Researcher: What surface does this binder cover? The target is a DUF1311 domain-containing protein from Boseongicola sp., possibly just one domain of it, and we start from a 94-residue minibinder.

Target sequence: MRFLLILALGFLSPFPVKADALLLEDFAVFQGVSDVSKNATGRAEIVACLQGTKTPRSCIGLLVRSCEDDAVACEAREASIWEHYGYDIYLALRRSLGGPDWIDEAHRRIGAEMVARCETASNEAVTSCQLREAAGRALDLRFALVAP

Starting binder: MSSREKERRRLEAIREARKLIKRARRLIKFADPIQRRFLEKFAAKLEAFVKELEEQADTITPEELREIEAKIDAIAEFIDILEKHIEKERRRRR

Folding the sequences together gives this model.
Amino acid sequence: MRFLLILALGFLSPFPVKADALLLEDFAVFQGVSDVSKNATGRAEIVACLQGTKTPRSCIGLLVRSCEDDAVACEAREASIWEHYGYDIYLALRRSLGGPDWIDEAHRRIGAEMVARCETASNEAVTSCQLREAAGRALDLRFALVAP
Amino acid sequence: MSSREKERRRLEAIREARKLIKRARRLIKFADPIQRRFLEKFAAKLEAFVKELEEQADTITPEELREIEAKIDAIAEFIDILEKHIEKERRRRR
């Protein structure tokens, strides 16, 4: 169950996934709906925050702080944006290493550990945990691939 | 955090990062051509990161230091994963 949930998080995109080998580069194809536009704008704001700071973890919760919806909805939306951003970085890292199977296994294992931590976090809402974990993962991947 | 504690942790982070650079370069010897190209770039980035950290002794904030420590932990985990795979490949060639 936990491992299936982690695999689902790694492959359950809110967007259609094409069947060919390059479909992951098309992952963020947005279709002009308002929710899609908000996600694209939110991602751009997060990237701008990351480019302007020496403390990238301070960018976690950026969108939540300006969100007018309830806390659960705000956290879930930002967590999803961080998850997709981190997945794009993971795909780039995977390509730079030649697409080996072992990196997919490592990715799944790390995801399983994330889900387990959020399911047992008794002093934190699940969506708050998911936000922190998805953002932390994206930032770890970003450092490994892009730059300090 | 006291200024003395901050300096101690900064020096420890530098020490840990230098260990990771040595590990990455040792792995190059056993890596395939794709892994080797990646490791060479990765080690160079770590070298630049360490040089920057050495130069910022008085200006680093406690928050920046915590970010640096988190980055080093993430790098160590990634190197552990890659090292285990490379060792597994070496065993299969026997």
């Amino acid at each position: 169950m936990r491992f299936l949930l982690i695999l689902a998080l790694g492959f359950l995109s809110p967007f259609p996934v094409k069947a060919d080998a390059l479909l992951l580069e098309d992952f963020a194809v947005f279709q002009g709906v308002s929710d899609v536009s908000k996600n694209a704008t939110g991602r751009a704001e997060i990237v701008a925050c990351l480019q302007g700071t020496k403390t990238p973890r301070s960018c976690i919760g950026l969108l939540v702080r300006s969100c007018e919806d309830d806390a659960v909805a705000c956290e879930a939306r930002e967590a999803s944006i961080w998850e997709h951003y981190g997945y794009d970085i993971y795909l780039a890292l995977r390509r730079s290493l030649g697409g080996p199977d072992w990196i997919d296994e490592a990715h799944r294992r790390i995801g399983a550990e994330m889900v387990a931590r959020c399911e047992t976090a008794s002093n934190e809402a699940v969506t708050s945990c998911q936000l922190r974990e998805a953002a932390g993962r994206a930032l770890d991947l970003r450092f490994a691939l892009v730059a300090p | 955090m006291s200024s003395r504690e901050k300096e101690r942790r900064r020096l420890e982070a530098i020490r840990e990062a230098r260990k990771l650079i040595k590990r990455a370069r040792r792995l190059i010897k056993f890596a395939d051509p794709i892994q080797r190209r990646f490791l060479e770039k990765f080690a160079a980035k770590l070298e630049a990161f360490v040089k920057e950290l050495e130069e910022q002794a008085d200006t680093i904030t406690p928050e920046e230091l915590r970010e640096i420590e988190a980055k080093i932990d993430a790098i160590a985990e990634f190197i552990d994963i890659l090292e285990k795979h490379i060792e597994k490949e070496r065993r299969r060639r026997r």

Modeller: Its second and third helices lie across a largely helical face. The target offers nonpolar side chains at L93, L97, W102 and F143, charged ones at E113 and D140, and a stretch from K54 to R57 at one edge. All structures here, and all verdicts on whether binding rises, falls or holds, are computed rather than measured.

Researcher: The binder's I34, in helix 2, rests against the target's L97 and G98. Should I34D go into an affinity-maturation round?

Modeller: No; it is predicted to undermine binding severely. The variant has no reliable bound arrangement. Aspartate is short and charged, so it probably cannot lie along a leucine without paying to shed its water.

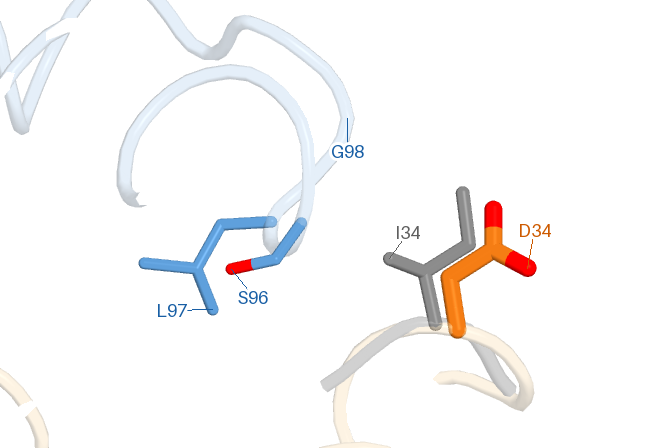
I34D laid onto the earlier design's pose near the target's S96, L97 and G98, with the old side chain gray, the new one orange and target residues blue. Here and below, any dashes link polar atoms that lie close in one sampled model; the text counts only contacts that most of the models share.

Researcher: In helix 3, the binder's E64 lies against the target's K54 and T55. Does E64N strengthen binding?

Modeller: No, predicted binding gets much weaker, and the binder's position becomes uncertain. Asparagine is shorter and neutral, so it may lose both the reach to that loop and the attraction to its lysine.

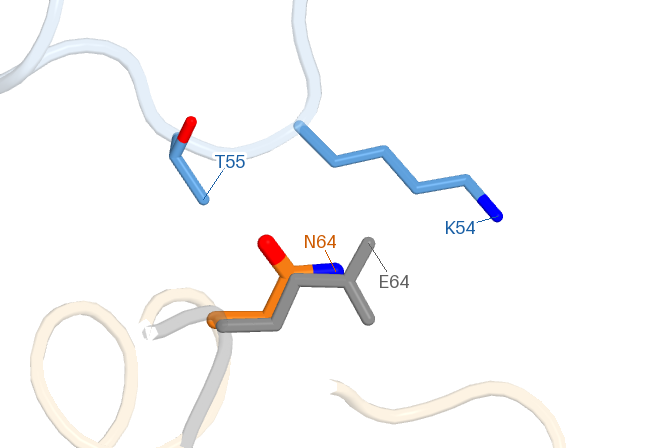
E64N laid onto the earlier design's pose, with the target's K54 and T55.

Researcher: The binder's Q35, in helix 2, only grazes the target's W102. Can you tell me whether Q35D improves or worsens binding?

Modeller: It worsens it greatly in the prediction, leaving no trustworthy complex. So slight a contact doesn't explain that. Aspartate is a poor helix former, which could contribute.

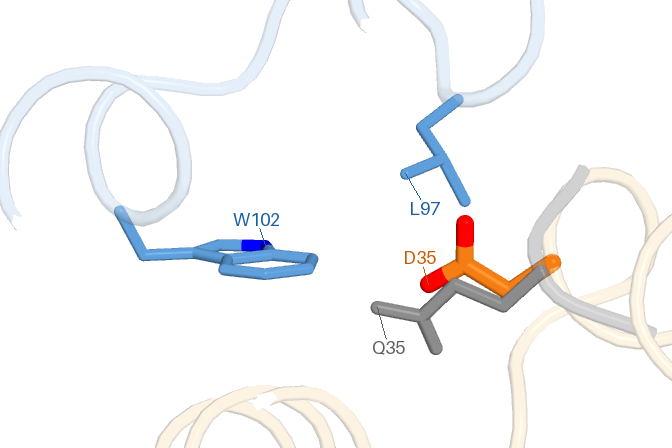
Q35D laid onto the earlier design's pose, with the target's L97 and W102.

Researcher: The binder's F38, also in helix 2, sits on the target's L93 and L97. Assess whether F38I damages binding.

Modeller: It does; modelled binding suffers badly, and the variant cannot be placed with confidence. Isoleucine is still hydrophobic, but it is smaller and branches near the backbone, so it probably cannot cover what the flat ring covers.

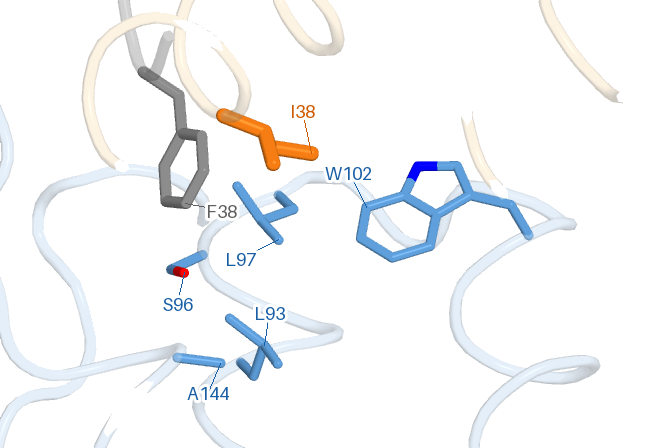
F38I with the target's L93, S96, L97, W102 and A144.

Researcher: Next is a pair in helix 3, E67S and E77L. The binder's E67 lies along the target's T55, P56 and R57, with a salt bridge to R57 and a hydrogen bond to its backbone. The binder's E77 sits near a like charge, the target's E113. With both mutations, would the binder hold on more firmly?

Modeller: No, far less firmly, by prediction, and no dependable pose emerges. Serine cannot replace the salt bridge, which may outweigh any relief of repulsion at position 77, but this variant cannot separate the two effects.

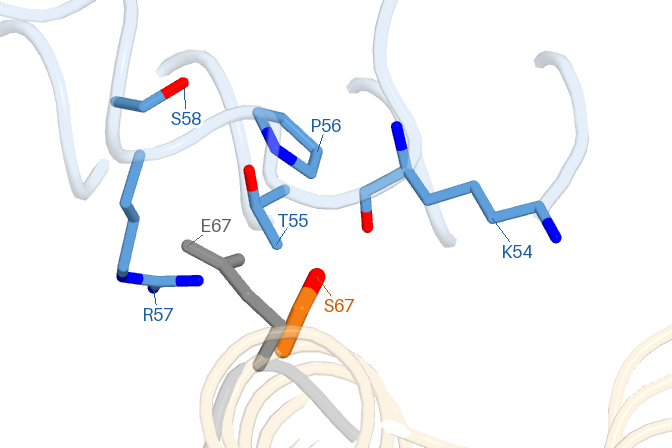
E67S laid onto the earlier design's pose, with the target's K54 through S58.

Researcher: Take that same glutamate, paired with the target's R57, on its own. How would you characterise the impact of E67Q on the bound state?

Modeller: The computed bound state is strongly destabilised, again without a convincing pose. Glutamine keeps nearly the same shape and can still form hydrogen bonds, so the negative charge is probably what matters. The starting design remains the best design so far.

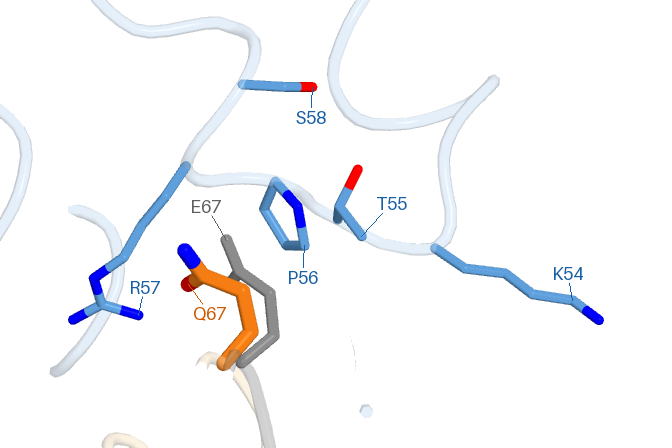
E67Q laid onto the earlier design's pose, with the target's K54 through S58.

Researcher: The binder's K84, in helix 3, makes no lasting contact with the target. Should K84E go into the maturation round?

Modeller: Yes; it is predicted to boost binding, and it is carried forward. E84 forms a salt bridge with the target's R109, which a lysine would tend to repel. The binder also shifts: its F38 gains the target's W102, A70 gains R57 and F78 gains A144. Meanwhile, its I34 comes off L97 and K45 loses a hydrogen bond to the A144 backbone. The new charge pair is the likely cause of the gain, though the repacking may share in it.

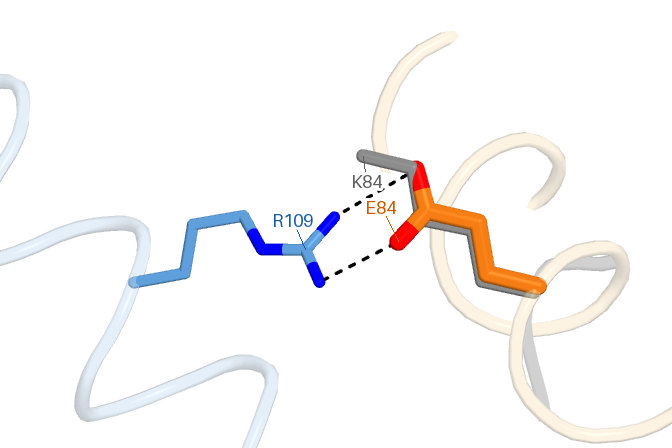
K84E and the target's R109, with the old binder laid onto the new pose.

Researcher: In that design the binder's H85, in helix 3, leans on the target's D101 and W102. Does H85Q strengthen binding?

Modeller: No, binding is expected to get weaker, so H85 stays. Q85 still touches W102 but loses D101. The histidine ring probably fits between the two better than a flexible amide does.

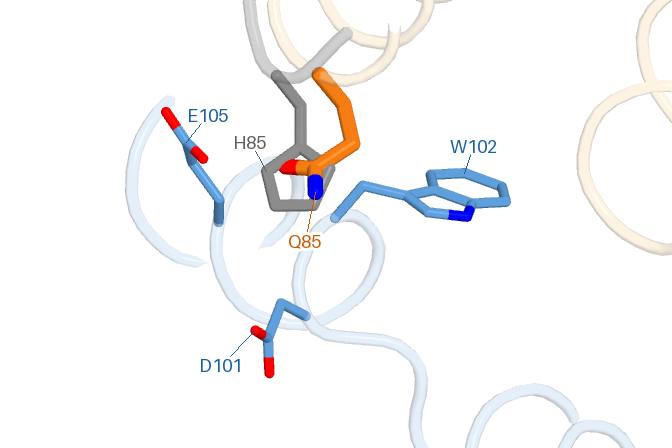
H85Q with the target's D101, W102 and E105.

Researcher: Since the shift, the binder's F38 lies on the target's L97 and W102. Does F38I improve or worsen binding in this setting?

Modeller: It worsens predicted binding sharply, with no credible placement. The same result in both settings suggests that this pocket needs the ring's size and shape as well as its hydrophobicity.

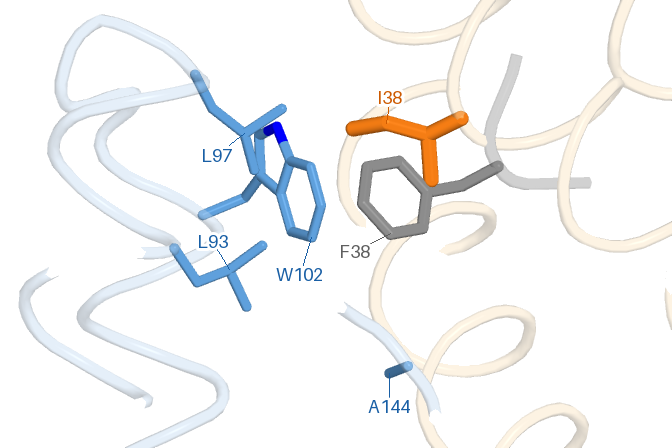
F38I with the target's L93, L97, W102 and A144.

Researcher: The binder's F49, in helix 2, touches the target's F143. Assess whether F49K damages binding.

Modeller: It doesn't; predicted binding improves, making this the best design so far. K49 still lies against F143, plausibly through its long hydrocarbon stem. Elsewhere, the binder's F42 reaches the target's L145, K45 hydrogen-bonds to the F143 backbone, and E64 forms a salt bridge with K54. The benefit may come from these adjustments more than from the lysine itself.

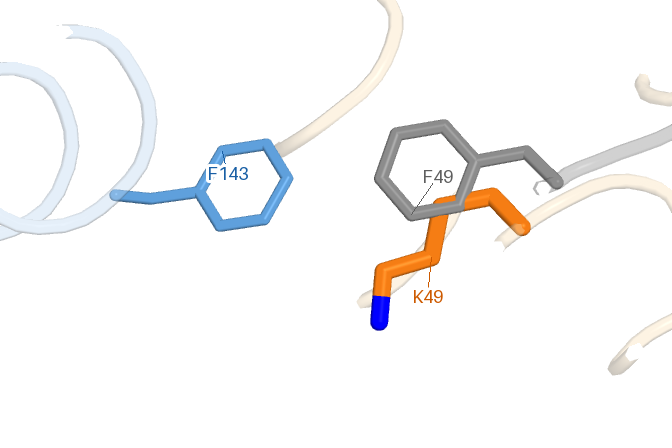
F49K with the target's F143.

Researcher: The binder's L82, in helix 3, is pressed against the target's W102. With L82K, would the binder hold on more firmly?

Modeller: No, the prediction is a much looser hold, with no well-defined complex, so L82 stays. This position is probably more enclosed than position 49, leaving a lysine's charge no easy route to water.

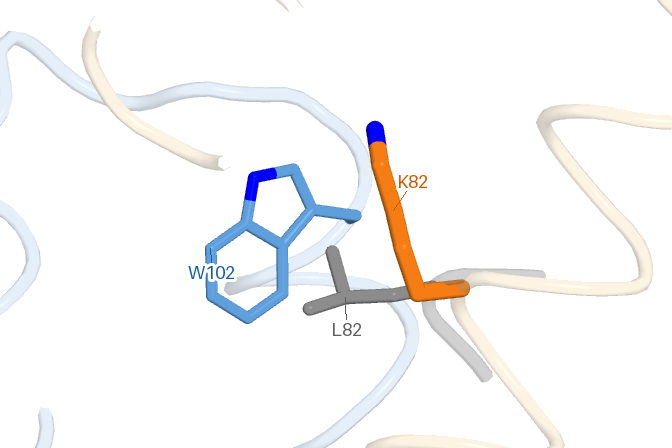
L82K laid onto the earlier design's pose, with the target's W102.

Researcher: The binder's E77 now touches the target's I110 and is still near E113. What does E77K do to the bound state?

Modeller: The modelled bound state is stabilised, and the mutation is kept. K77 forms a salt bridge with the target's D140, and the repulsion from E113 is gone. It does come near another positive charge, the target's R117, but the trade appears worthwhile.

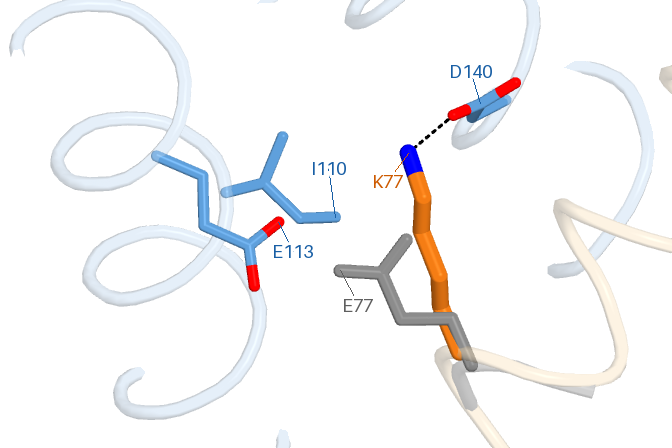
E77K with the target's I110, E113 and D140.

Researcher: The binder's I34 now only brushes the target's L97 and W102, while its K71, in helix 3, rests on F143. Should I34K and K71Q go into the round together?

Modeller: Yes; the pair seems to boost computed binding and gives the best design so far. K34 lies against L97, and Q71 keeps the F143 contact. The binder's F38 regains the target's L93, E64 touches T55 and H85 hydrogen-bonds to D101, while F38, F42 and F78 all lose L145. Neither mutation can be credited alone. Still, position 34 evidently tolerates a charge, perhaps because lysine has a nonpolar stem that aspartate lacks.

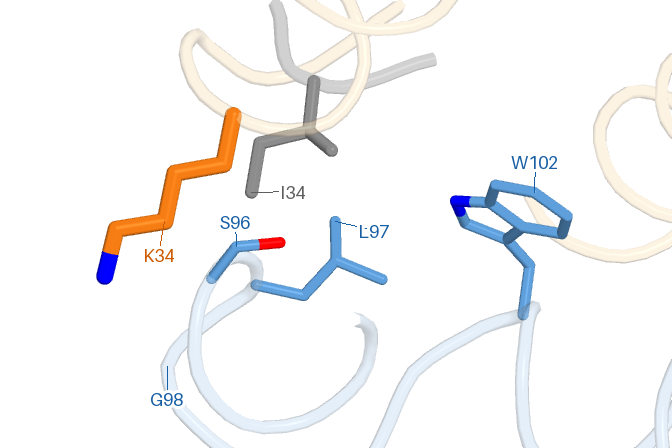
I34K with the target's S96, L97, G98 and W102.

Researcher: The binder's I75, in helix 3, also touches the target's F143. Does I75V strengthen binding?

Modeller: No, predicted binding stays about the same, and I75 is retained. Valine still reaches F143, so the extra carbon seems dispensable. The binder's F78 exchanges the target's A106 for I103, F38 loses L93, and K45 loses a hydrogen bond to the A147 backbone, with little net effect.

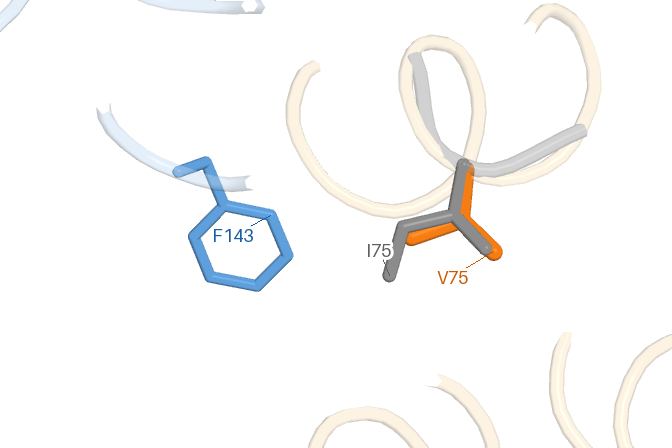
I75V with the target's F143.

Researcher: The binder's K45, in helix 2, hydrogen-bonds to the backbone of the target's F143, V146 and A147, and lies against F143 and P148. Can you tell me whether K45R improves or worsens binding?

Modeller: It worsens it, according to the prediction. R45 keeps the packing, but of those hydrogen bonds only the one to V146 survives. Lysine's compact ammonium group probably nestles among the backbone oxygens at this helix end better than arginine's broad, flat tip.

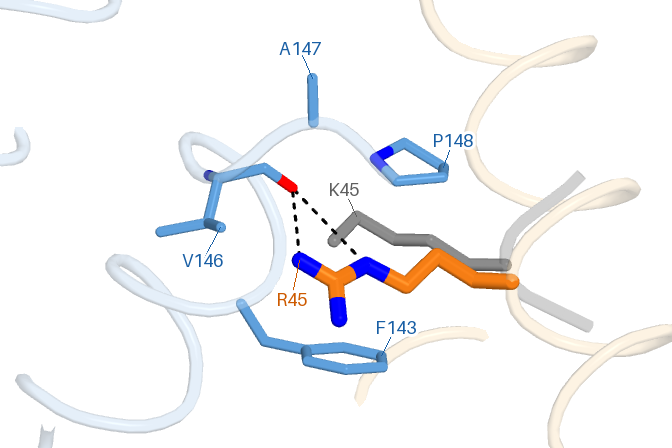
K45R with the target's F143, V146, A147 and P148.

Researcher: Which design comes out best overall?

Modeller: The one carrying I34K, F49K, K71Q, E77K and K84E. Its predicted binding is far better than the starting design's, and its interface is modelled with confidence.

Final binder: MSSREKERRRLEAIREARKLIKRARRLIKFADPKQRRFLEKFAAKLEAKVKELEEQADTITPEELREIEAQIDAIAKFIDILEEHIEKERRRRR

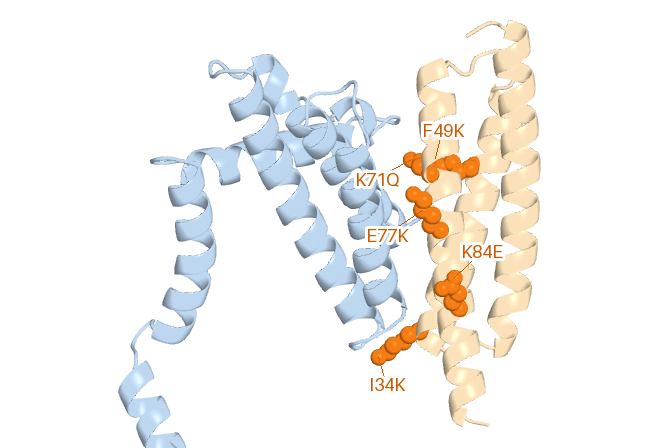
The final complex, with the target pale blue, the binder pale orange and the side chains that differ from the start as orange spheres.

Researcher: So what does this target want from a binder?

Modeller: The predictions favor a nonpolar centre, with the binder's F38 ring on the target's L93, L97 and W102, and L82 and H85 against W102. The binder's F78 is also centrally packed, though no variant tests it.

Around that centre, they favor glutamates at binder positions 64, 67 and 84, facing the target's K54, R57 and R109, and lysine at 45 for the backbone near the target's C-terminus. Lysine is preferred to glutamate at 77, although its bridge to D140 is absent from the final model. Positions 34, 49 and 71 accept long polar side chains, and 75 takes isoleucine or valine.

The changes to avoid, on these predictions, are aspartate at 34 or 35, isoleucine at 38, arginine at 45, lysine at 82, glutamine at 85, and loss of the negative charge at 64 or 67.